# Editing a nanobody against a bacterial CYTH domain-containing protein

The target, a bacterial CYTH domain-containing protein: MATNHEIEFKQMITASIYNKLQEKYFKDSVLFKQVNYYIDTPDFKLKEHRSALRIRVKDNQYEMTLKTPAKVGLLEYNYIVDIKPEMNLIISNDNLPDDIRQIIVEQFGVKDTTLSILGALTTYRQETKYKGDLLVLDKSEYFDTTDYELEFEVKDYNQGLQKFQSLLNELNLEHHQPLNKVQRFFKKKETLSNNIN

The starting nanobody, numbered sequentially along the chain: EVKLVESGGGLVQPGGSLRLSCAASGSIFILDLMGWYRQTPGKQRDLVADIFSNGYPNYGDSVKGRFTISRDNTKNTVYLQMNSLKPEDTAVYYCYGLDYFGTEYWGQGTQVTVSS

The predicted pose of the binder on its target:
């Protein structure tokens, strides 16, 4: 389910700034790893229906999530599954949870044996409190790319923006909101497909 | 299906102002990013400005301080207020949209001409 009214500011950072932040603000924070394997057809049928399917690997569990549009925000269908994700794995429609299968087969018209794992997005994440709001430090790896991102999740837009921009000024950074990780992942996938051509 | 419909282009004298608008029809959900690109003949499209659904804007260097982008999420509409227009701002302006999953949408473009 979409969370209510969370406001999030983001900033791409360099490896050097990542290391500085890690030491200054995240020294005592637990670093944990999660891997998201994104699934679609070769002609991107799920993306065409403004939806995304993934298997997240965390703590030896496999969590399948379908995100699909709703009138307000997104609908999320979340299940623990026995599908161990591997690159290029073909996923049978019969192995999908019932709700997810019904949407993909009946609403999107996706034929069996056309879903496959397109790639993985690995995130190394640390979290801490900064001035009463949630500060998140991410290192992300996908395809041949590594990038670093600072996120700030706040309850009030104006106060949160002031806090975040004050932190960025301390780091000599001008605030520039980036695309989200899913958008960056798929843009990279598209670029690699064009170059292989 | 989702369509982006621009309005507000035209001819204006240097130093003048125009306001562009673009509505996303055919979608019941909010686009994650909406914005404007511009293109002069023989060149690639350049970012003018974009704005995320949380209201945070980004601007191209040549328009900072002169242009203001805003959006109304209840109308799924993005606006570009263009002040202090220069002949160099003459271009076709394209509305741009991006959903949460990375699908891009483009408008058909609207001509902006700045000349005396």
């Amino acid at each position: 389910m979409a969370t209510n009214h969370e406001i999030e500011f983001k900033q791409m950072i360099t490896a050097s700034i990542y290391n500085k932040l890690q030491e200054k603000y995240f020294k005592d924070s637990v670093l944990f790893k999660q891997v998201n394997y994104y699934i679609d057809t070769p002609d991107f049928k799920l993306k065409e229906h403004r939806s995304a399917l993934r298997i997240r690997v965390k703590d030896n569990q496999y969590e399948m999530t379908l995100k699909t549009p709703a009138k307000v925000g997104l609908l999320e269908y979340n299940y623990i599954v026995d599908i161990k994700p591997e690159m290029n794995l073909i996923i049978s429609n019969d192995n999908l949870p019932d709700d997810i299968r019904q949407i993909i087969v009946e609403q999107f018209g996706v034929k069996d044996t056309t879903l496959s794992i397109l790639g993985a997005l690995t995130t190394y994440r640390q979290e801490t409190k900064y001035k009463g709001d949630l500060l998140v430090l991410d290192k992300s790896e996908y395809f041949d790319t590594t990038d670093y991102e600072l996120e700030f999740e706040v309850k009030d837009y104006n106060q949160g923006l002031q806090k975040f921009q004050s932190l960025l000024n301390e780091l000599n950074l001008e605030h520039h909101q980036p695309l989200n990780k899913v958008q960056r992942f798929f843009k990279k996938k598209e670029t690699l497909s064009n170059n292989i051509n | 299906e989702v369509k982006l419909v621009e309005s507000g282009g035209g001819l204006v004298q240097p130093g003048g102002s125009l306001r562009l608008s673009c509505a996303a029809s055919g979608s019941i959900f909010i686009l994650d990013l909406m914005g404007w690109y511009r293109q002069t003949p023989g060149k690639q499209r350049d970012l003018v400005a974009d704005i995320f659904s949380n209201g945070y804007p980004n601007y191209g260097d040549s328009v900072k301080g002169r242009f203001t982008i805003s959006r109304d999420n209840t109308k799924n509409t993005v606006y570009l207020q263009m002040n202090s227009l220069k002949p160099e701002d003459t271009a076709v302006y394209y509305c741009y949209g991006l959903d949460y999953f990375g699908t891009e949408y483009w408008g058909q473009g609207t001509q902006v001409t700045v000349s005396s």

Nothing here was measured in a lab: every structure and every effect on binding is a computer prediction.

## CDR2

What does N58Y do, where the binder's N58 hydrogen-bonds to the backbone of target Q177? It is predicted to diminish binding. The tyrosine rests against target H176 without that bond, suggesting that a polar link matters more here than bulk.

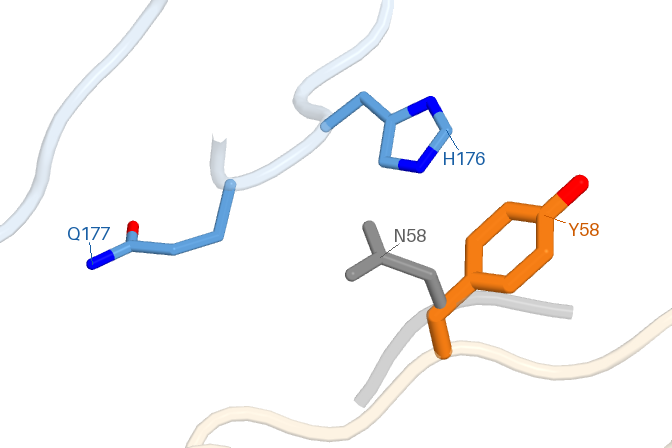
N58Y beside target H176 and Q177, with the old side chain gray, the new one orange and target residues blue, as in all close-ups. Here and below, any dashes link polar atoms that lie close in one sampled model; the discussion ignores those that don't recur across predictions.

## CDR3

How does L98W/F101D fare? L98 leans on target Q183, and F101 nestles against target R50, S51, A52, K67 and L74. Computed binding goes down sharply, and the model finds no reliable placement. Crowding by tryptophan or loss of the phenyl ring could each be responsible.

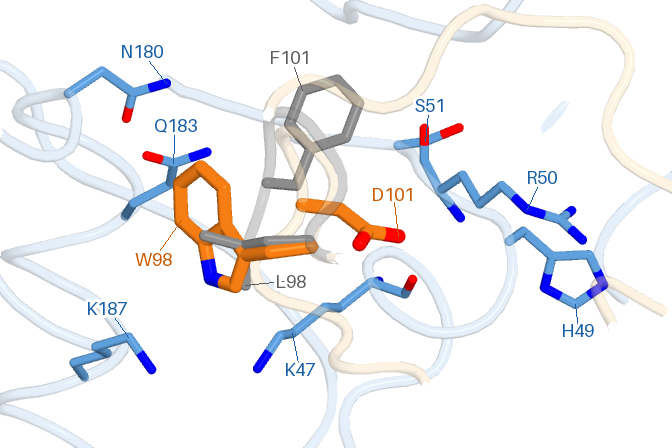
L98W/F101D laid onto the earlier design's pose, near target R50, S51 and Q183.

What about L98F/F101Y, at the same two sites? It scores below the running best. F98 meets target L179 instead of Q183, while Y101 keeps R50, S51 and A52 but trades K67 and L74 for V182. Either larger side chain may fit less well.

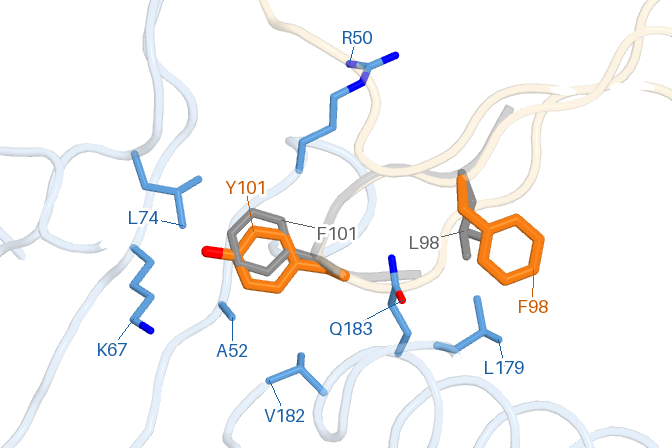
L98F/F101Y with target R50, A52, L179 and V182.

What follows from Y100D? Y100 hydrogen-bonds to target K67, touches L74 and V182, and binds N180 through its backbone. The edit is predicted to boost binding and joins the running best. D100 keeps only the backbone bond, while binder G102 gains one to target K47. A small, acidic residue may let the loop settle among nearby lysines.

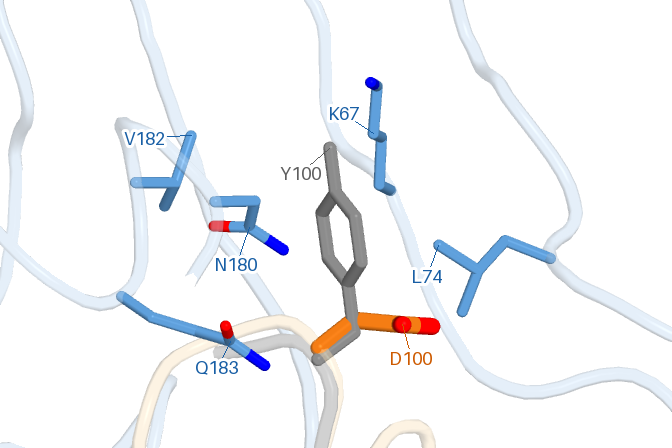
Y100D with target K67, L74, N180 and V182.

And D99E/E104L? The backbone of D99 bonds to target Q183, while E104 has no stable partner. The pair is expected to hurt badly and yields no trustworthy pose. Lengthening one acid or removing the other might disturb the loop, but no contacts are available to tell.

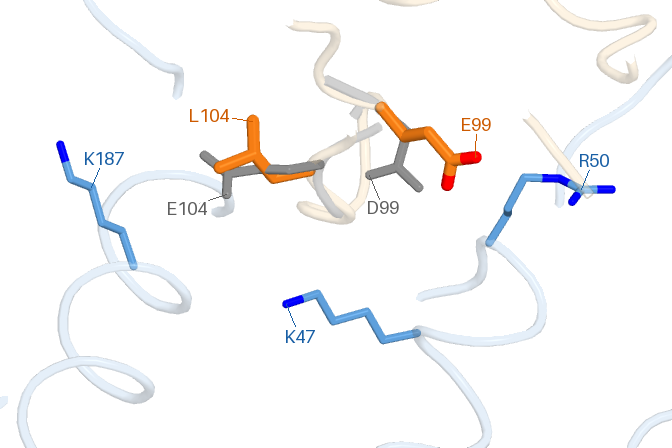
D99E/E104L near target K47, R50 and K187.

## CDR1 and CDR2

What happens with F29I/F52L? F29 in CDR1 lies against target R50, P69 and A70, and F52 in CDR2 against Q177 and P178. Computed binding goes down. I29 exchanges A70 for L74, L52 loses P178, and binder N58 loses its bond to Q177. Flat rings may cover these proline-bearing loops better, though neither edit is isolated.

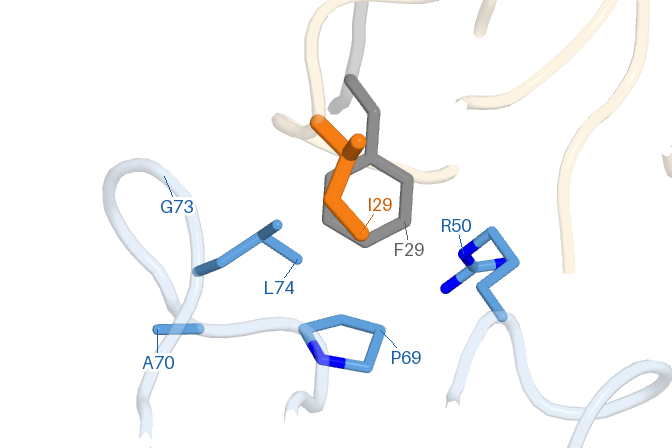
F29I with target R50, P69, A70 and L74.

What does F29W alone do at that R50, P69 and A70 patch? Predicted binding is about unchanged, and F29 stays. Tryptophan still touches R50 and P69, so the site seems to accept a larger ring without rewarding it.

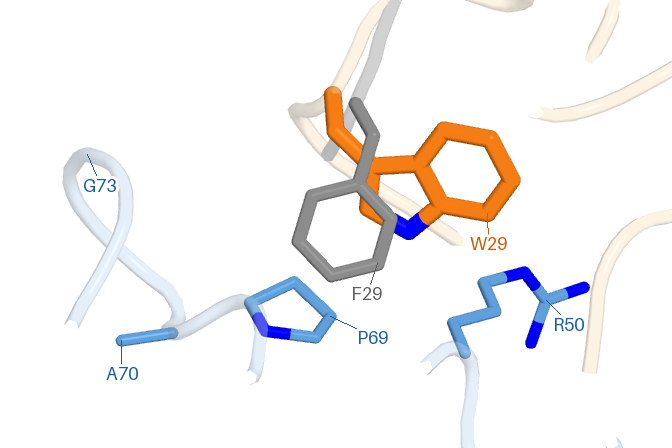
F29W with target R50, P69 and A70.

How does N54E compare, given that N54 in CDR2 bonds to the backbone of target E8? It scores below the running best. E54 finds no lasting contact. Binder Y56 takes over the E8 bond but lets go of target L161 and a bond to H175, and N58 loses its Q177 bond. Repulsion from target E6 and E8 is a plausible cause.

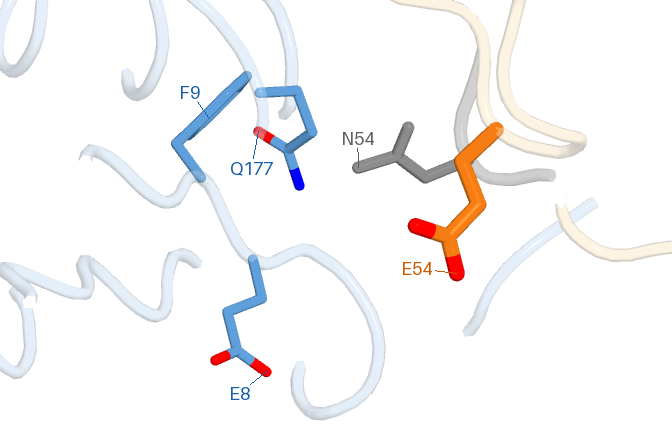
N54E near target E8, F9 and Q177.

What about N58L? In the running best, N58 touches and hydrogen-bonds to both target H176 and Q177. The edit is expected to hurt. Leucine, similar in size but nonpolar, keeps only a contact with H176. As with tyrosine, the missing amide probably explains the loss.

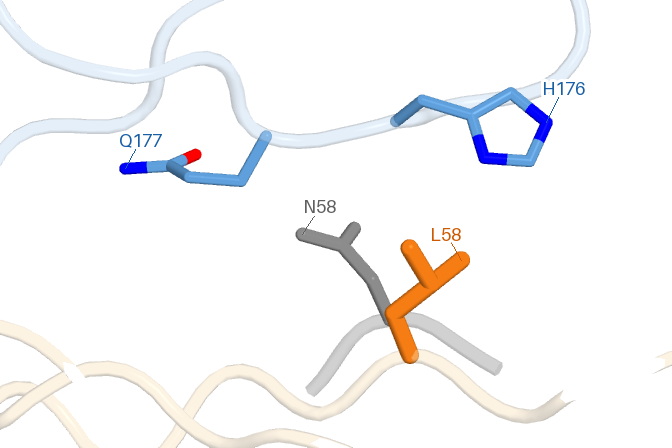
N58L with target H176 and Q177.

## CDR3 and its flanks

What comes of L98V/E104D? L98 now rests on target L179 and Q183, and E104 still lacks a regular partner. The pair is predicted to boost binding, and both edits carry forward. V98 only grazes the target, but D104 forms a salt bridge with target K187, and the backbone bond of binder G102 moves from K47 to K187. Shorter side chains may let the loop approach that lysine, although the credit cannot be divided.

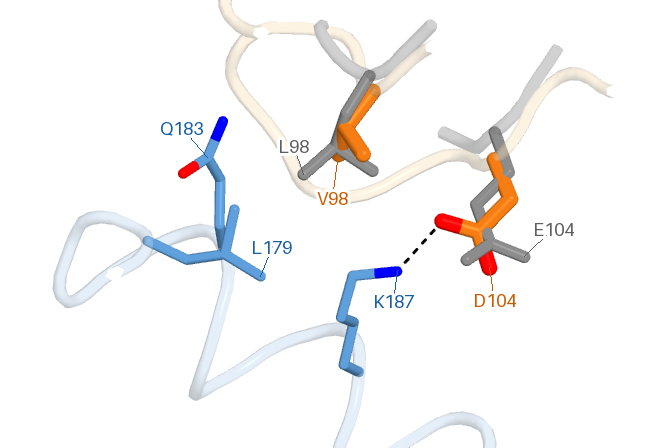
L98V/E104D with target L179, Q183 and K187.

What is the effect of Y105P, where the tyrosine just brushes target R50? Computed binding falls steeply. Proline makes no stable contact, though binder D99 gains a salt bridge with R50. The contacts hardly explain such a drop; proline may distort the base of CDR3.

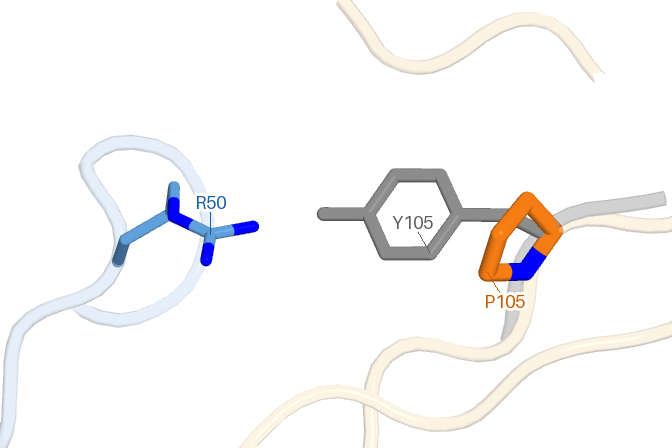
Y105P near target R50.

And D99N/F101Y? D99 has its backbone bond to target Q183, and F101 sits against R50, S51, A52, K67 and L74. The pair scores below the running best. N99 keeps the bond, while Y101 leaves K67 and L74 for K47, V182 and F186. Losing a negative charge near R50 or adding a hydroxyl could be the cost.

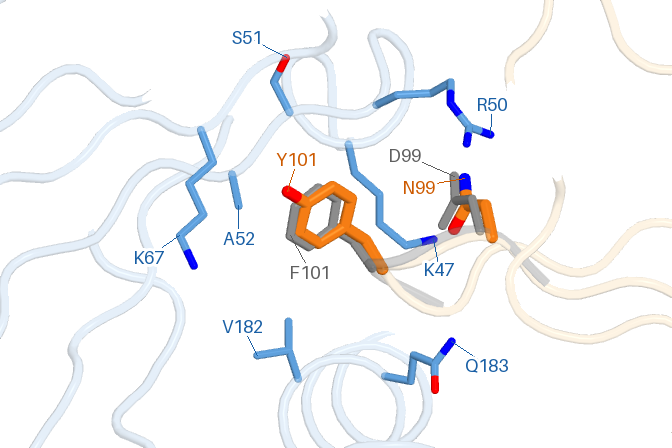
D99N/F101Y with target K47, R50, A52 and Q183.

## Across the three loops

How does D32G/G55R fare? D32 in CDR1 hydrogen-bonds to target Q183, and G55 in CDR2 skims Y157. It is predicted to diminish binding greatly. G32 loses the bond, and R55 still only skims Y157. The lost anchor may be responsible, or the CDR2 turn may need glycine.

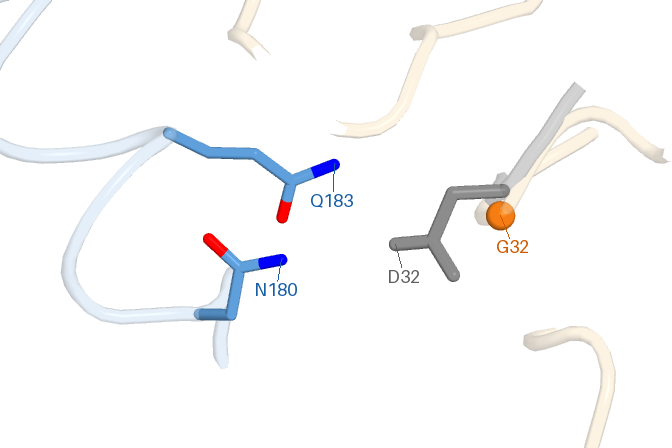
D32G with target N180 and Q183.

What does G102L do, where the glycine's backbone bonds to target K187? It is expected to hurt severely, and no dependable pose emerges. Leucine probably either collides with the target helix or prevents a bend that glycine allows.

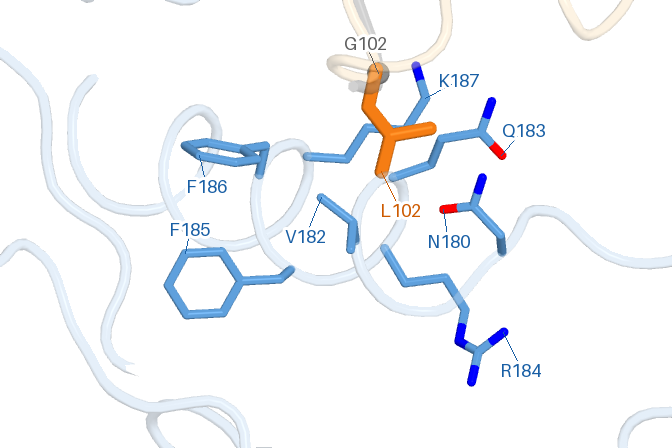
G102L laid onto the earlier design's pose, near target Q183, F186 and K187.

What happens with N54R, replacing the asparagine bonded to the backbone of target E8? Computed binding goes up, and the edit is kept. R54 bonds to the backbone of target E6, while binder Y56 shifts from L161, Q165 and H175 toward E8 and Y157. Y56 also bonded to E8 with N54E, so charge is the likelier difference: arginine suits this acidic stretch, even without a modelled salt bridge.

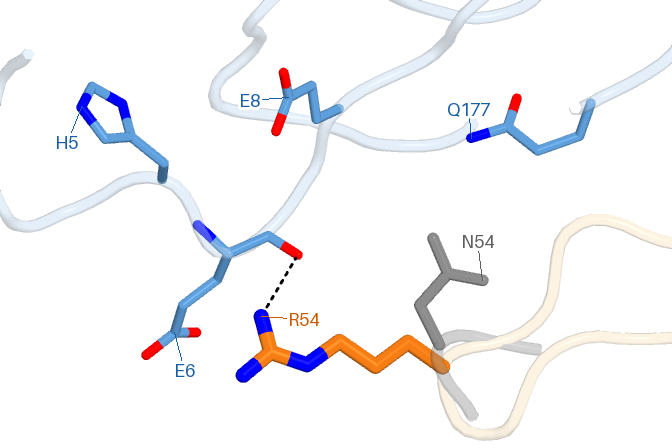
N54R with target H5, E6, E8 and Q177.

## The whole interface

The best design overall carries N54R/L98V/Y100D/E104D. It scores far above the start, and its interface is predicted with confidence.

Its sequence: EVKLVESGGGLVQPGGSLRLSCAASGSIFILDLMGWYRQTPGKQRDLVADIFSRGYPNYGDSVKGRFTISRDNTKNTVYLQMNSLKPEDTAVYYCYGVDDFGTDYWGQGTQVTVSS

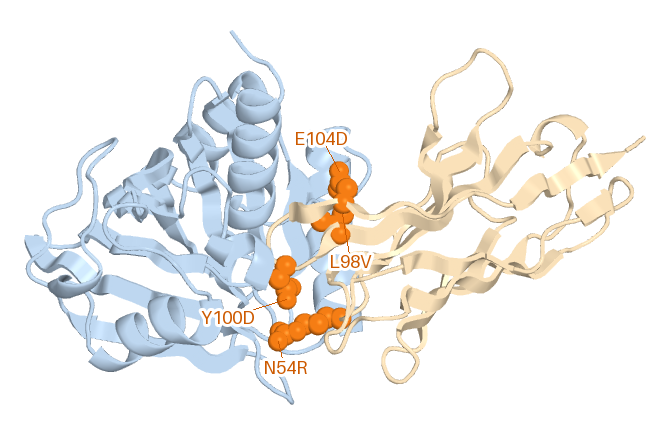
The final complex, with the target pale blue, the binder pale orange and the changed side chains as orange spheres.

What does this target want from a binder? In CDR2, the predictions favor arginine at 54 near target E6 and E8, and asparagine at 58 for the Q177 backbone. They retain the rings of F52, on target Q177 to L179, and Y56, on E8, F9 and Y157. In CDR1, they keep an aromatic at 29 against target P69 and D32 bonded to Q183.

In CDR3, they favor small and acidic residues around one phenyl ring: V98 on target L179, D99 paired with R50, aspartate at 100, F101 on R50 to A52, and G102 and D104 engaging K187. Y105 bonds to target R50, and framework K64 pairs with target E174.

The predictions argue against glutamate at 54, tyrosine or leucine at 58, leucine at 102 and proline at 105. Larger residues at 98, replacements for D99 or F101, F29I/F52L and D32G/G55R also look unfavorable, though that evidence comes only from paired edits.